# Sequence changes in a minibinder for a Lokiarchaeota PRC-barrel protein

The starting design was a 64-residue minibinder with two helices and two strands, modelled against a PRC-barrel domain-containing protein from a Candidatus Lokiarchaeota archaeon. All structures and binding effects described here were computed, not measured.

Target sequence (possibly a single domain): MPKKKRPMHEAEFFESKFPGKLVGKEVLDKNSRRLGLVKSIRLEYFPWKVSLIVKGINIEIPVELSEIENIGTVVQLKTKITAMPEVKVHDLIRLREEIKEELHDTIFNPIF

Starting binder: GEVEIVYRNMSEEEAREIIKILEDRLKESDDPVTRYVLQLLIEQLIKYLETGEPEFEVIVRRNN

Modelled complex:
Amino acid sequence: MPKKKRPMHEAEFFESKFPGKLVGKEVLDKNSRRLGLVKSIRLEYFPWKVSLIVKGINIEIPVELSEIENIGTVVQLKTKITAMPEVKVHDLIRLREEIKEELHDTIFNPIF
Amino acid sequence: GEVEIVYRNMSEEEAREIIKILEDRLKESDDPVTRYVLQLLIEQLIKYLETGEPEFEVIVRRNN
Repeated sequence: MPKKKRPMHEAEFFESKFPGKLVGKEVLDKNSRRLGLVKSIRLEYFPWKVSLIVKGINIEIPVELSEIENIGTVVQLKTKITAMPEVKVHDLIRLREEIKEELHDTIFNPIF
Repeated sequence: GEVEIVYRNMSEEEAREIIKILEDRLKESDDPVTRYVLQLLIEQLIKYLETGEPEFEVIVRRNN
């Protein structure tokens, strides 16, 4: 008899190397405004979706792959995202540290 | 209430299940961005199965 196991709701992939193949890439909207950095890749199963999680200043948004025009040196979006403030170069250092700290806290302090 | 359970790593069976889903979705997609991301994930999951040393940390959430 198979062991009872609840189905996966989602899986979130955090690259361990920074910058990685995706994590740490800058994300630009249609108007070339810098929104933030890629933090992770999220798979959702009900319904199926794949998103890049983009961390900006005090805001984090999922960006579905269909919203992305191109992935190269940067992640270029097809659309304008007006809800996010533009990220300055100084802010990128802070965002990188926040992403690293967030992964560390999740792995080593799962109860919190 | 609902409790979310977080796993740092996935089992080999879970990895194979995710690979199958990603491969099926890859066959359905002509979009270069989607193909790139799905192929990246598949490659890393296969590397995990072959070596036990993934280049990703994975958090899996399940409903209660």

The binder's second strand paired with the target backbone between H9 and S16. Its second helix lay across a largely nonpolar surface that included target F13, L22, I41, L65 and I71, while its first helix rested against target M8, L43, Y45 and W48. Each variant was compared with the best design up to that point, called the reference. All changes were in the binder.

## 1. E57H and R62K

With E57H and R62K, predicted affinity was essentially unchanged. Both lay in the second strand. H57 kept the backbone hydrogen bond to target F14 and also touched target S16. K62 rested on target R6, giving up the arginine's contacts with target K5 and M8. The starting design remained the reference.

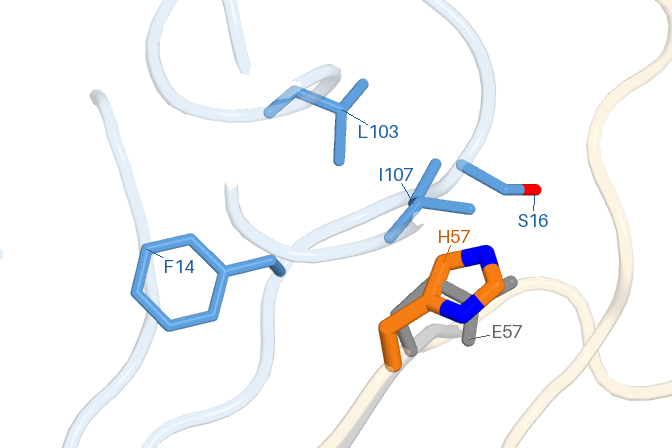
E57H beside target F14, S16, L103 and I107, with the old side chain gray, the new one orange and target residues blue. Only one of the repeated predictions is pictured each time, with dashes for its possible hydrogen bonds; the description keeps to bonds found in a majority of the models.

## 2. E14K and R25E

The variant carrying E14K and R25E, both in the first helix, was predicted to bind more weakly. E25 lay against target W48 as the arginine had, and K14 lost the glutamate's marginal contact with target K5. A carboxylate may suit a tryptophan ring less well than arginine does, but the two charge reversals were not tested separately.

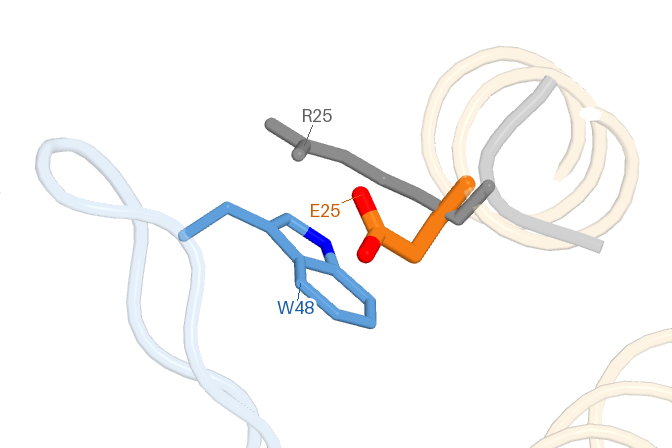
R25E with target W48.

## 3. R25F and Y36A

Combining R25F with Y36A was disfavored by the calculation. F25 extended the contact with target W48 to target L43, K49 and V50. In the second helix, A36 no longer reached target I71. Losing the ring at position 36 may have outweighed the added packing, although either change could have been responsible.

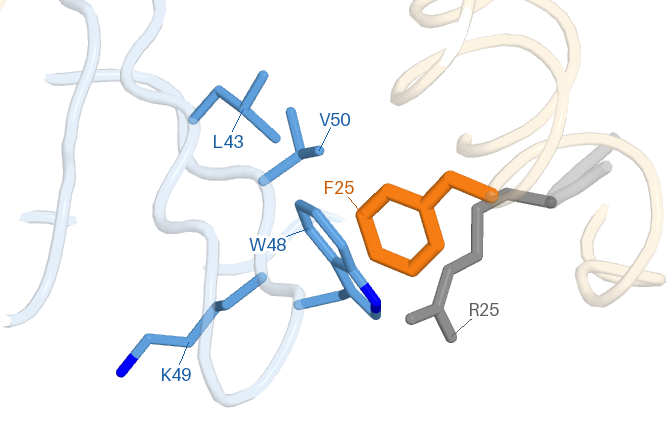
R25F among target L43, W48, K49 and V50.

## 4. I59L

I59L came out level with the reference in the prediction. This second-strand residue kept its backbone hydrogen bond to target E12 but lost side-chain contact with target F14 and T106. That packing apparently contributed little.

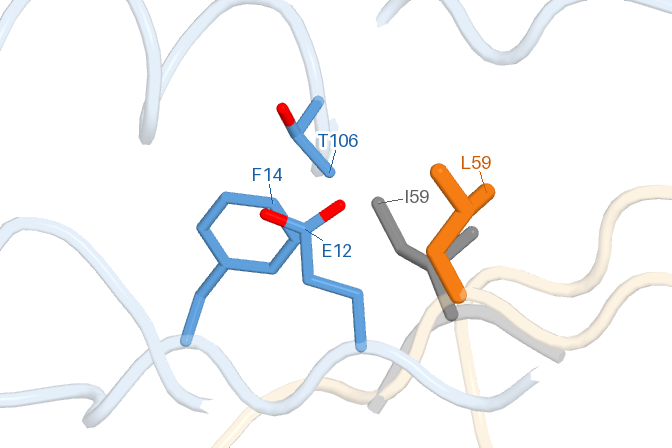
I59L near target E12, F14 and T106.

## 5. Y36W

By the score, Y36W was comparable to the reference. The tryptophan retained the tyrosine's contact with target I71 and also reached target L22. The site accommodated a larger aromatic ring, but the extra surface brought no clear benefit.

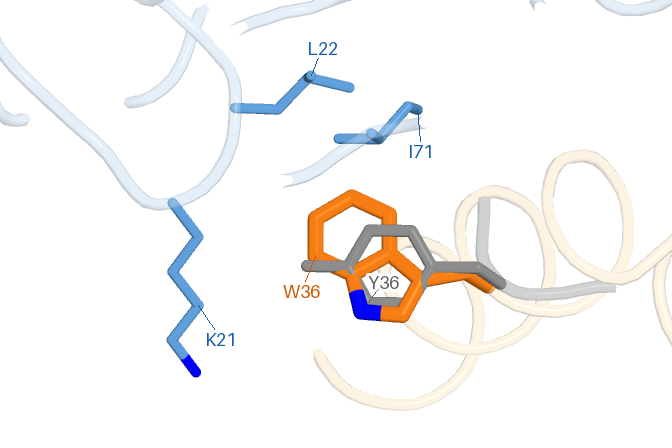
Y36W with target K21, L22 and I71.

## 6. V33R

Predicted affinity decreased with V33R. Near the start of the second helix, the valine had sat against target I68 and I71. The arginine kept the I68 contact and hydrogen-bonded to the backbone of target E69, but lost I71. The new polar bond probably did not compensate for displacing a compact nonpolar group from between the isoleucines.

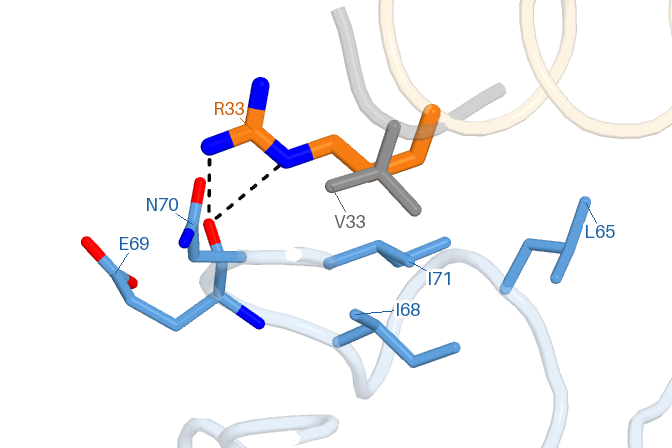
V33R beside target L65, I68, E69, N70 and I71.

## 7. I21V and R62L

The pair I21V and R62L made no appreciable difference to predicted binding. In the first helix, the shorter V21 still touched target W48 but no longer target Y45. L62 lay against target R6 and M8, removing a positive charge near target K5 along with a hydrogen bond to the R6 backbone. Small gains and losses may have cancelled.

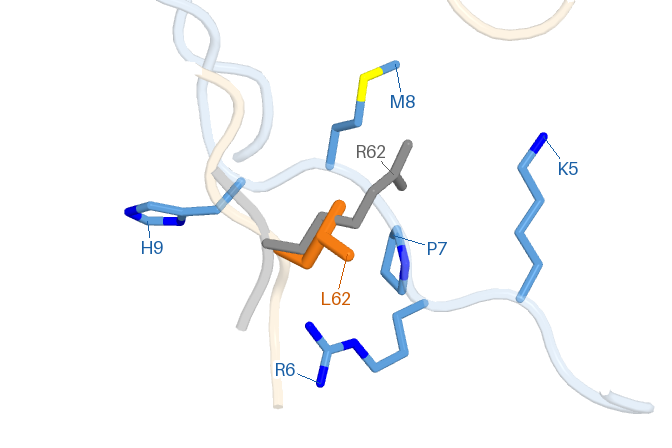
R62L alongside target K5, R6, P7, M8 and H9.

## 8. Q44K and E57R

The variant with Q44K and E57R was predicted to bind more tightly and became the reference. In the second helix, Q44 had only grazed target K21, whereas K44 lay against target E15 and formed a salt bridge with it. R57 made the same contacts as the glutamate, with the target F14 backbone and target I107. The new charge pair was the likelier source of the gain, though this variant did not isolate it.

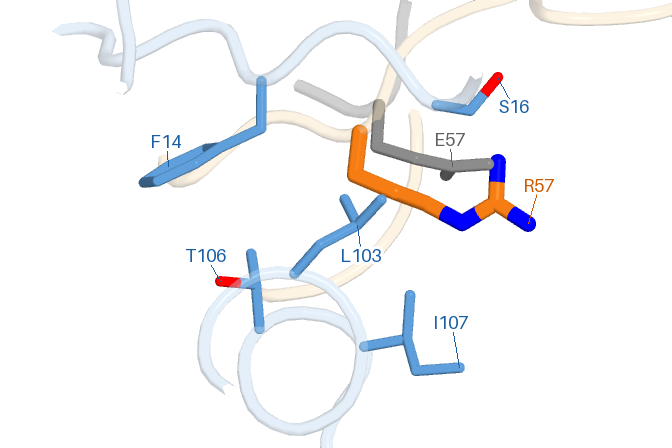
E57R near target F14, S16, L103, T106 and I107.

## 9. R57A

R57A left predicted affinity about where it was. The alanine preserved the backbone hydrogen bond to target F14 and touched target T106 in place of I107. The arginine side chain thus seemed dispensable in this model, consistent with K44 having supplied the preceding gain. The reference retained R57.

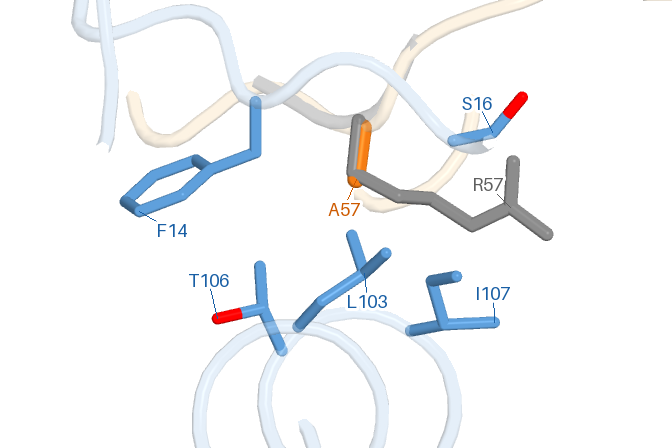
R57A with target F14, S16, L103, T106 and I107.

## 10. Y36F

Y36F came out ahead in the prediction and was carried forward. The tyrosine had contacted target I71, and the phenylalanine also lay against target K21 and L22. Without a hydroxyl, the ring may have settled more easily onto this largely nonpolar patch. Tryptophan had reached L22 without benefit, so fit probably mattered more than size.

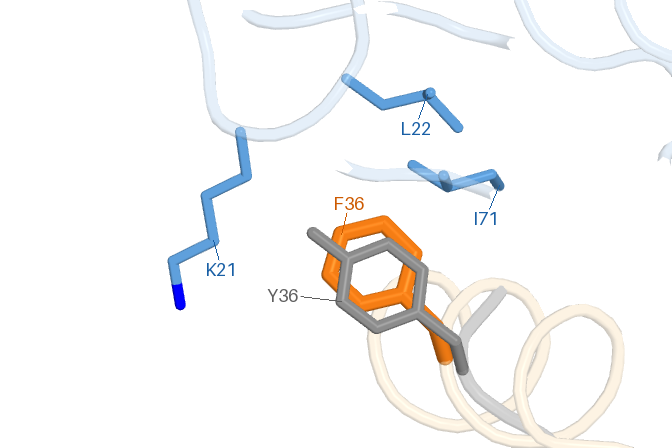
Y36F against target K21, L22 and I71.

## 11. E55D

E55D was inferior by the score. In the current reference the strand pairing had shifted by two residues, so that E55, in the loop before the second strand, paired with the target F14 backbone while also hydrogen-bonding to and resting on target S16. D55 paired with the S16 backbone instead, as position 55 had at the start. The shorter side chain may have supported the newer arrangement less well.

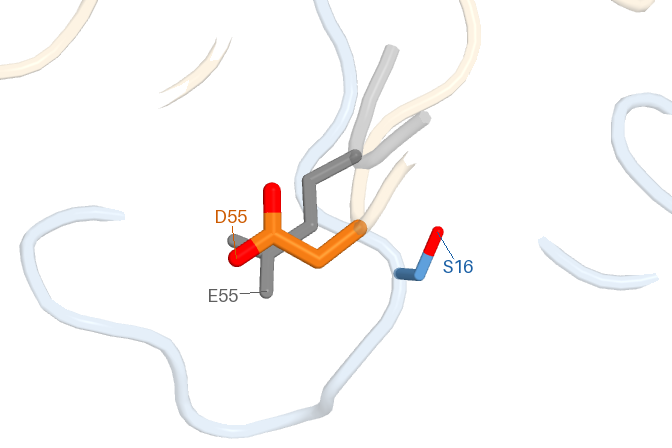
E55D near target S16, with the old binder laid onto the new pose.

## 12. N9P

The calculation neither favored nor disfavored N9P. The asparagine, in the loop after the first strand, had no persistent contact with the target. The proline touched target F112 at the end of the chain, a peripheral contact that seemed to add little.

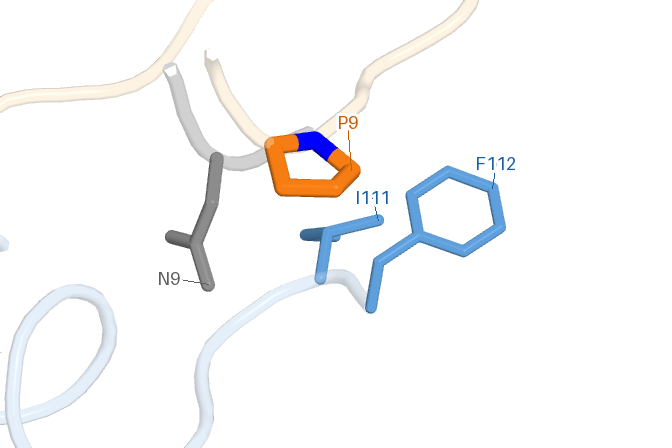
N9P near target I111 and F112.

## 13. L41S

Predicted affinity fell sharply with L41S. The leucine, in the middle of the second helix, had packed against target F13 and I41. The serine only brushed these and target L43. Binder V37 and L40 gained contacts with target I41, but a small polar residue probably left this hydrophobic site poorly filled.

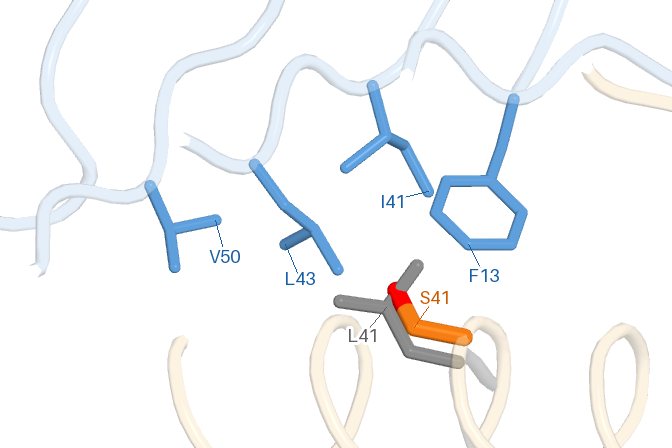
L41S among target F13, I41, L43 and V50.

## 14. L41F

L41F was predicted to bind much more weakly. The phenylalanine still touched target F13 and I41, but the binder shifted. Binder F36 and E43 lost their contacts with target K21, and binder K44 left target F13. Together with the serine result, this suggested a site that needed hydrophobic bulk but had little room for a rigid ring.

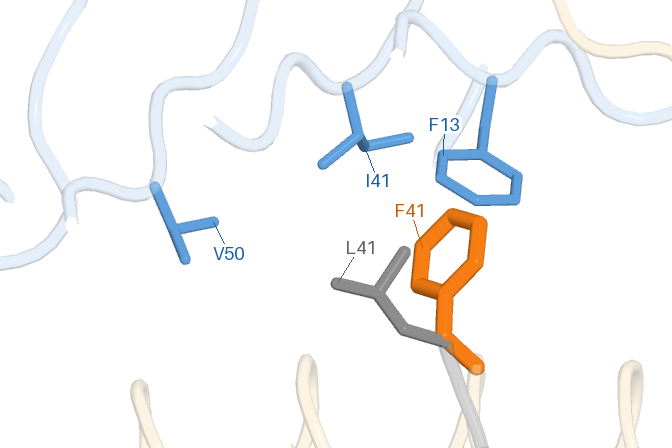
L41F with target F13, I41 and V50.

## 15. Y7W and F56Y

Together, Y7W and F56Y came out far behind in the prediction. W7, in the first strand, touched target F112 as the tyrosine had, and Y56, in the second, remained against target F13. These contacts did not explain the loss. Burial of the new hydroxyl was one possibility, but neither change was tested alone.

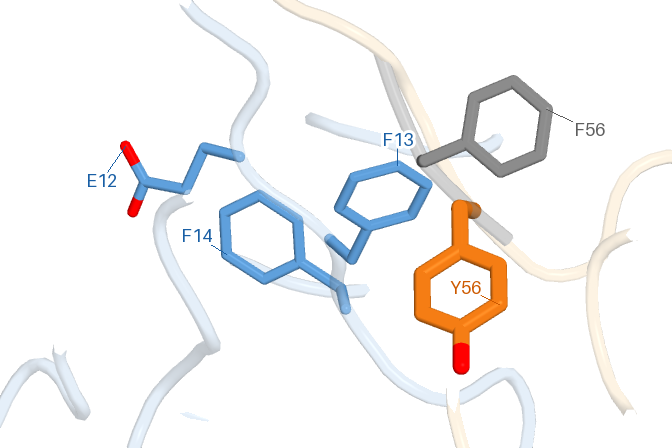
F56Y beside target E12, F13 and F14.

## 16. Y7L and E17V

The variant with Y7L and E17V was on a par with the reference by the score. L7 only skimmed target I111 and F112, and position 17 in the first helix made no lasting target contact with either side chain. The tyrosine's packing against target F112 therefore appeared nonessential, although small rearrangements elsewhere may have offset its loss.

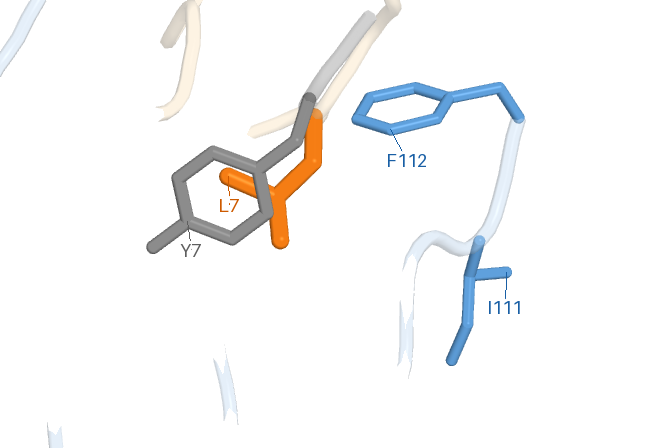
Y7L near target I111 and F112.

## 17. E43D and K44V

E43D with K44V was strongly disfavored by the calculation. In the second helix, E43 had formed a salt bridge with target K21, while K44 had lain against target F13 and E15 and hydrogen-bonded to the target F14 backbone. Neither shorter replacement held a target contact. The binder shifted, and its E55 lost hydrogen bonds to target F14 and S16. Long, charged side chains seemed to secure this edge, though their separate contributions were unresolved.

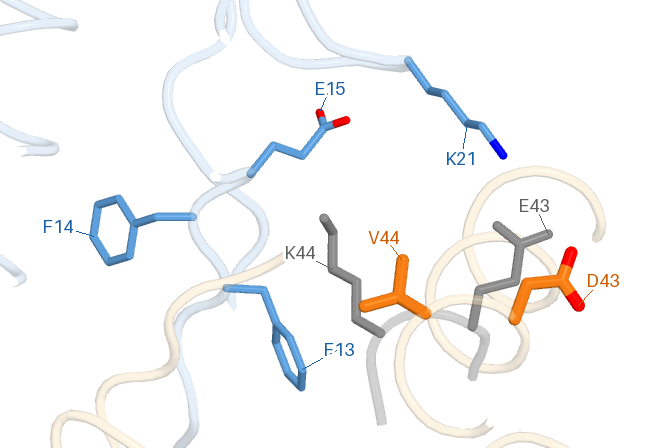
K44V and E43D with target F13, F14, E15 and K21.

## 18. I18L and L38Y

Predicted affinity increased with I18L and L38Y, and both entered the reference. In the first helix, I18 had touched target Y45, whereas L18 also reached target L43 and W48. In the second, L38 had made only slight contact with target V50, whereas Y38 packed against target V50 and W48 and hydrogen-bonded to the latter. Fuller enclosure of the tryptophan by both helices plausibly explained the gain, which could not be assigned to either change alone.

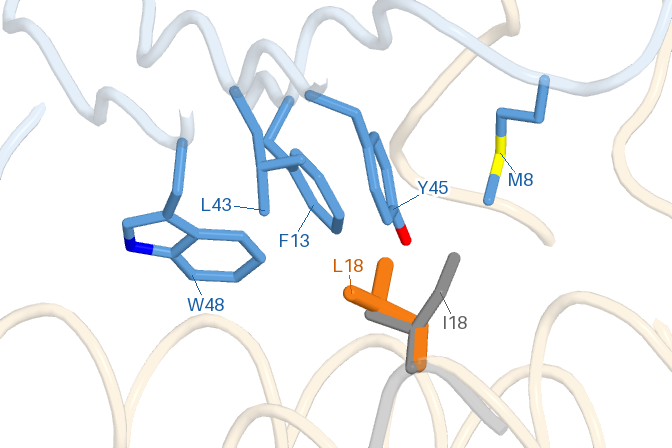
I18L among target M8, F13, L43, Y45 and W48.

## 19. F36I and R57N

The combination of F36I and R57N was inferior by the score. I36 kept only a faint contact with target I71, losing target K21 and L22. In this reference, R57 had paired with the backbone of target E12 and formed a salt bridge with it; N57 paired with target F14 instead. Either loss could have mattered, since the earlier tolerance of alanine at position 57 applied to a different strand pairing.

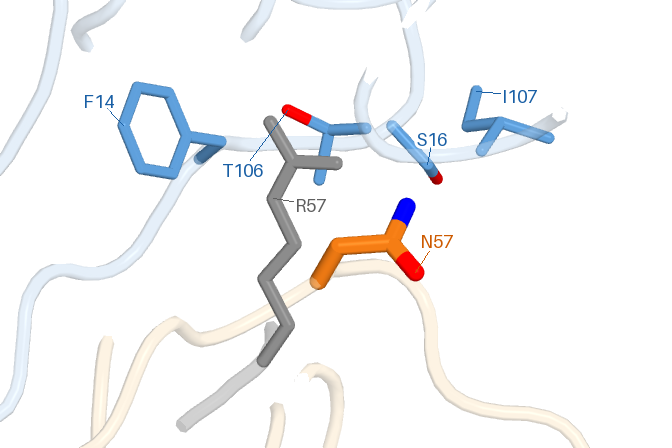
R57N near target F14, S16, T106 and I107, with the old binder laid onto the new pose.

## Final design and the target's preferences

The best design overall was variant 18, which carried I18L, Y36F, L38Y, Q44K and E57R. It was predicted to bind far more tightly than the starting design, and its interface was modelled with confidence.

Final binder: GEVEIVYRNMSEEEARELIKILEDRLKESDDPVTRFVYQLLIEKLIKYLETGEPEFRVIVRRNN

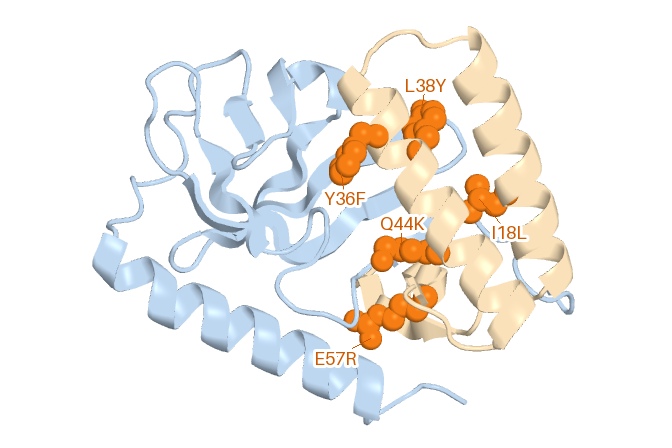
The final complex, with the target pale blue, the binder pale orange and side chains that differ from the start shown as orange spheres.

The predictions favored a closely fitted, nonpolar face on the binder's second helix: leucine at 41 against target F13 and I41, phenylalanine at 36 against target K21, L22 and I71, and valine at 33 against target I68 and I71. Binder L18 and Y38 were favored as a pair around target W48. At the edge, the calculation preferred long, charged residues, with binder E43 facing target K21 and binder K44 facing target E15. It also preferred glutamate over aspartate at 55, next to the strand that paired with the target backbone. Binder positions 9, 59 and 62 tolerated the replacements tried.

The predictions argued against serine or phenylalanine at 41, arginine at 33, and shortening 43 and 44 together. Y7W with F56Y was also costly, as, to a lesser degree, were the paired changes that removed R25 or the ring at 36. Additional contacts alone did not reliably raise predicted affinity; the favored side chains appeared to match the local shape and charge of the target.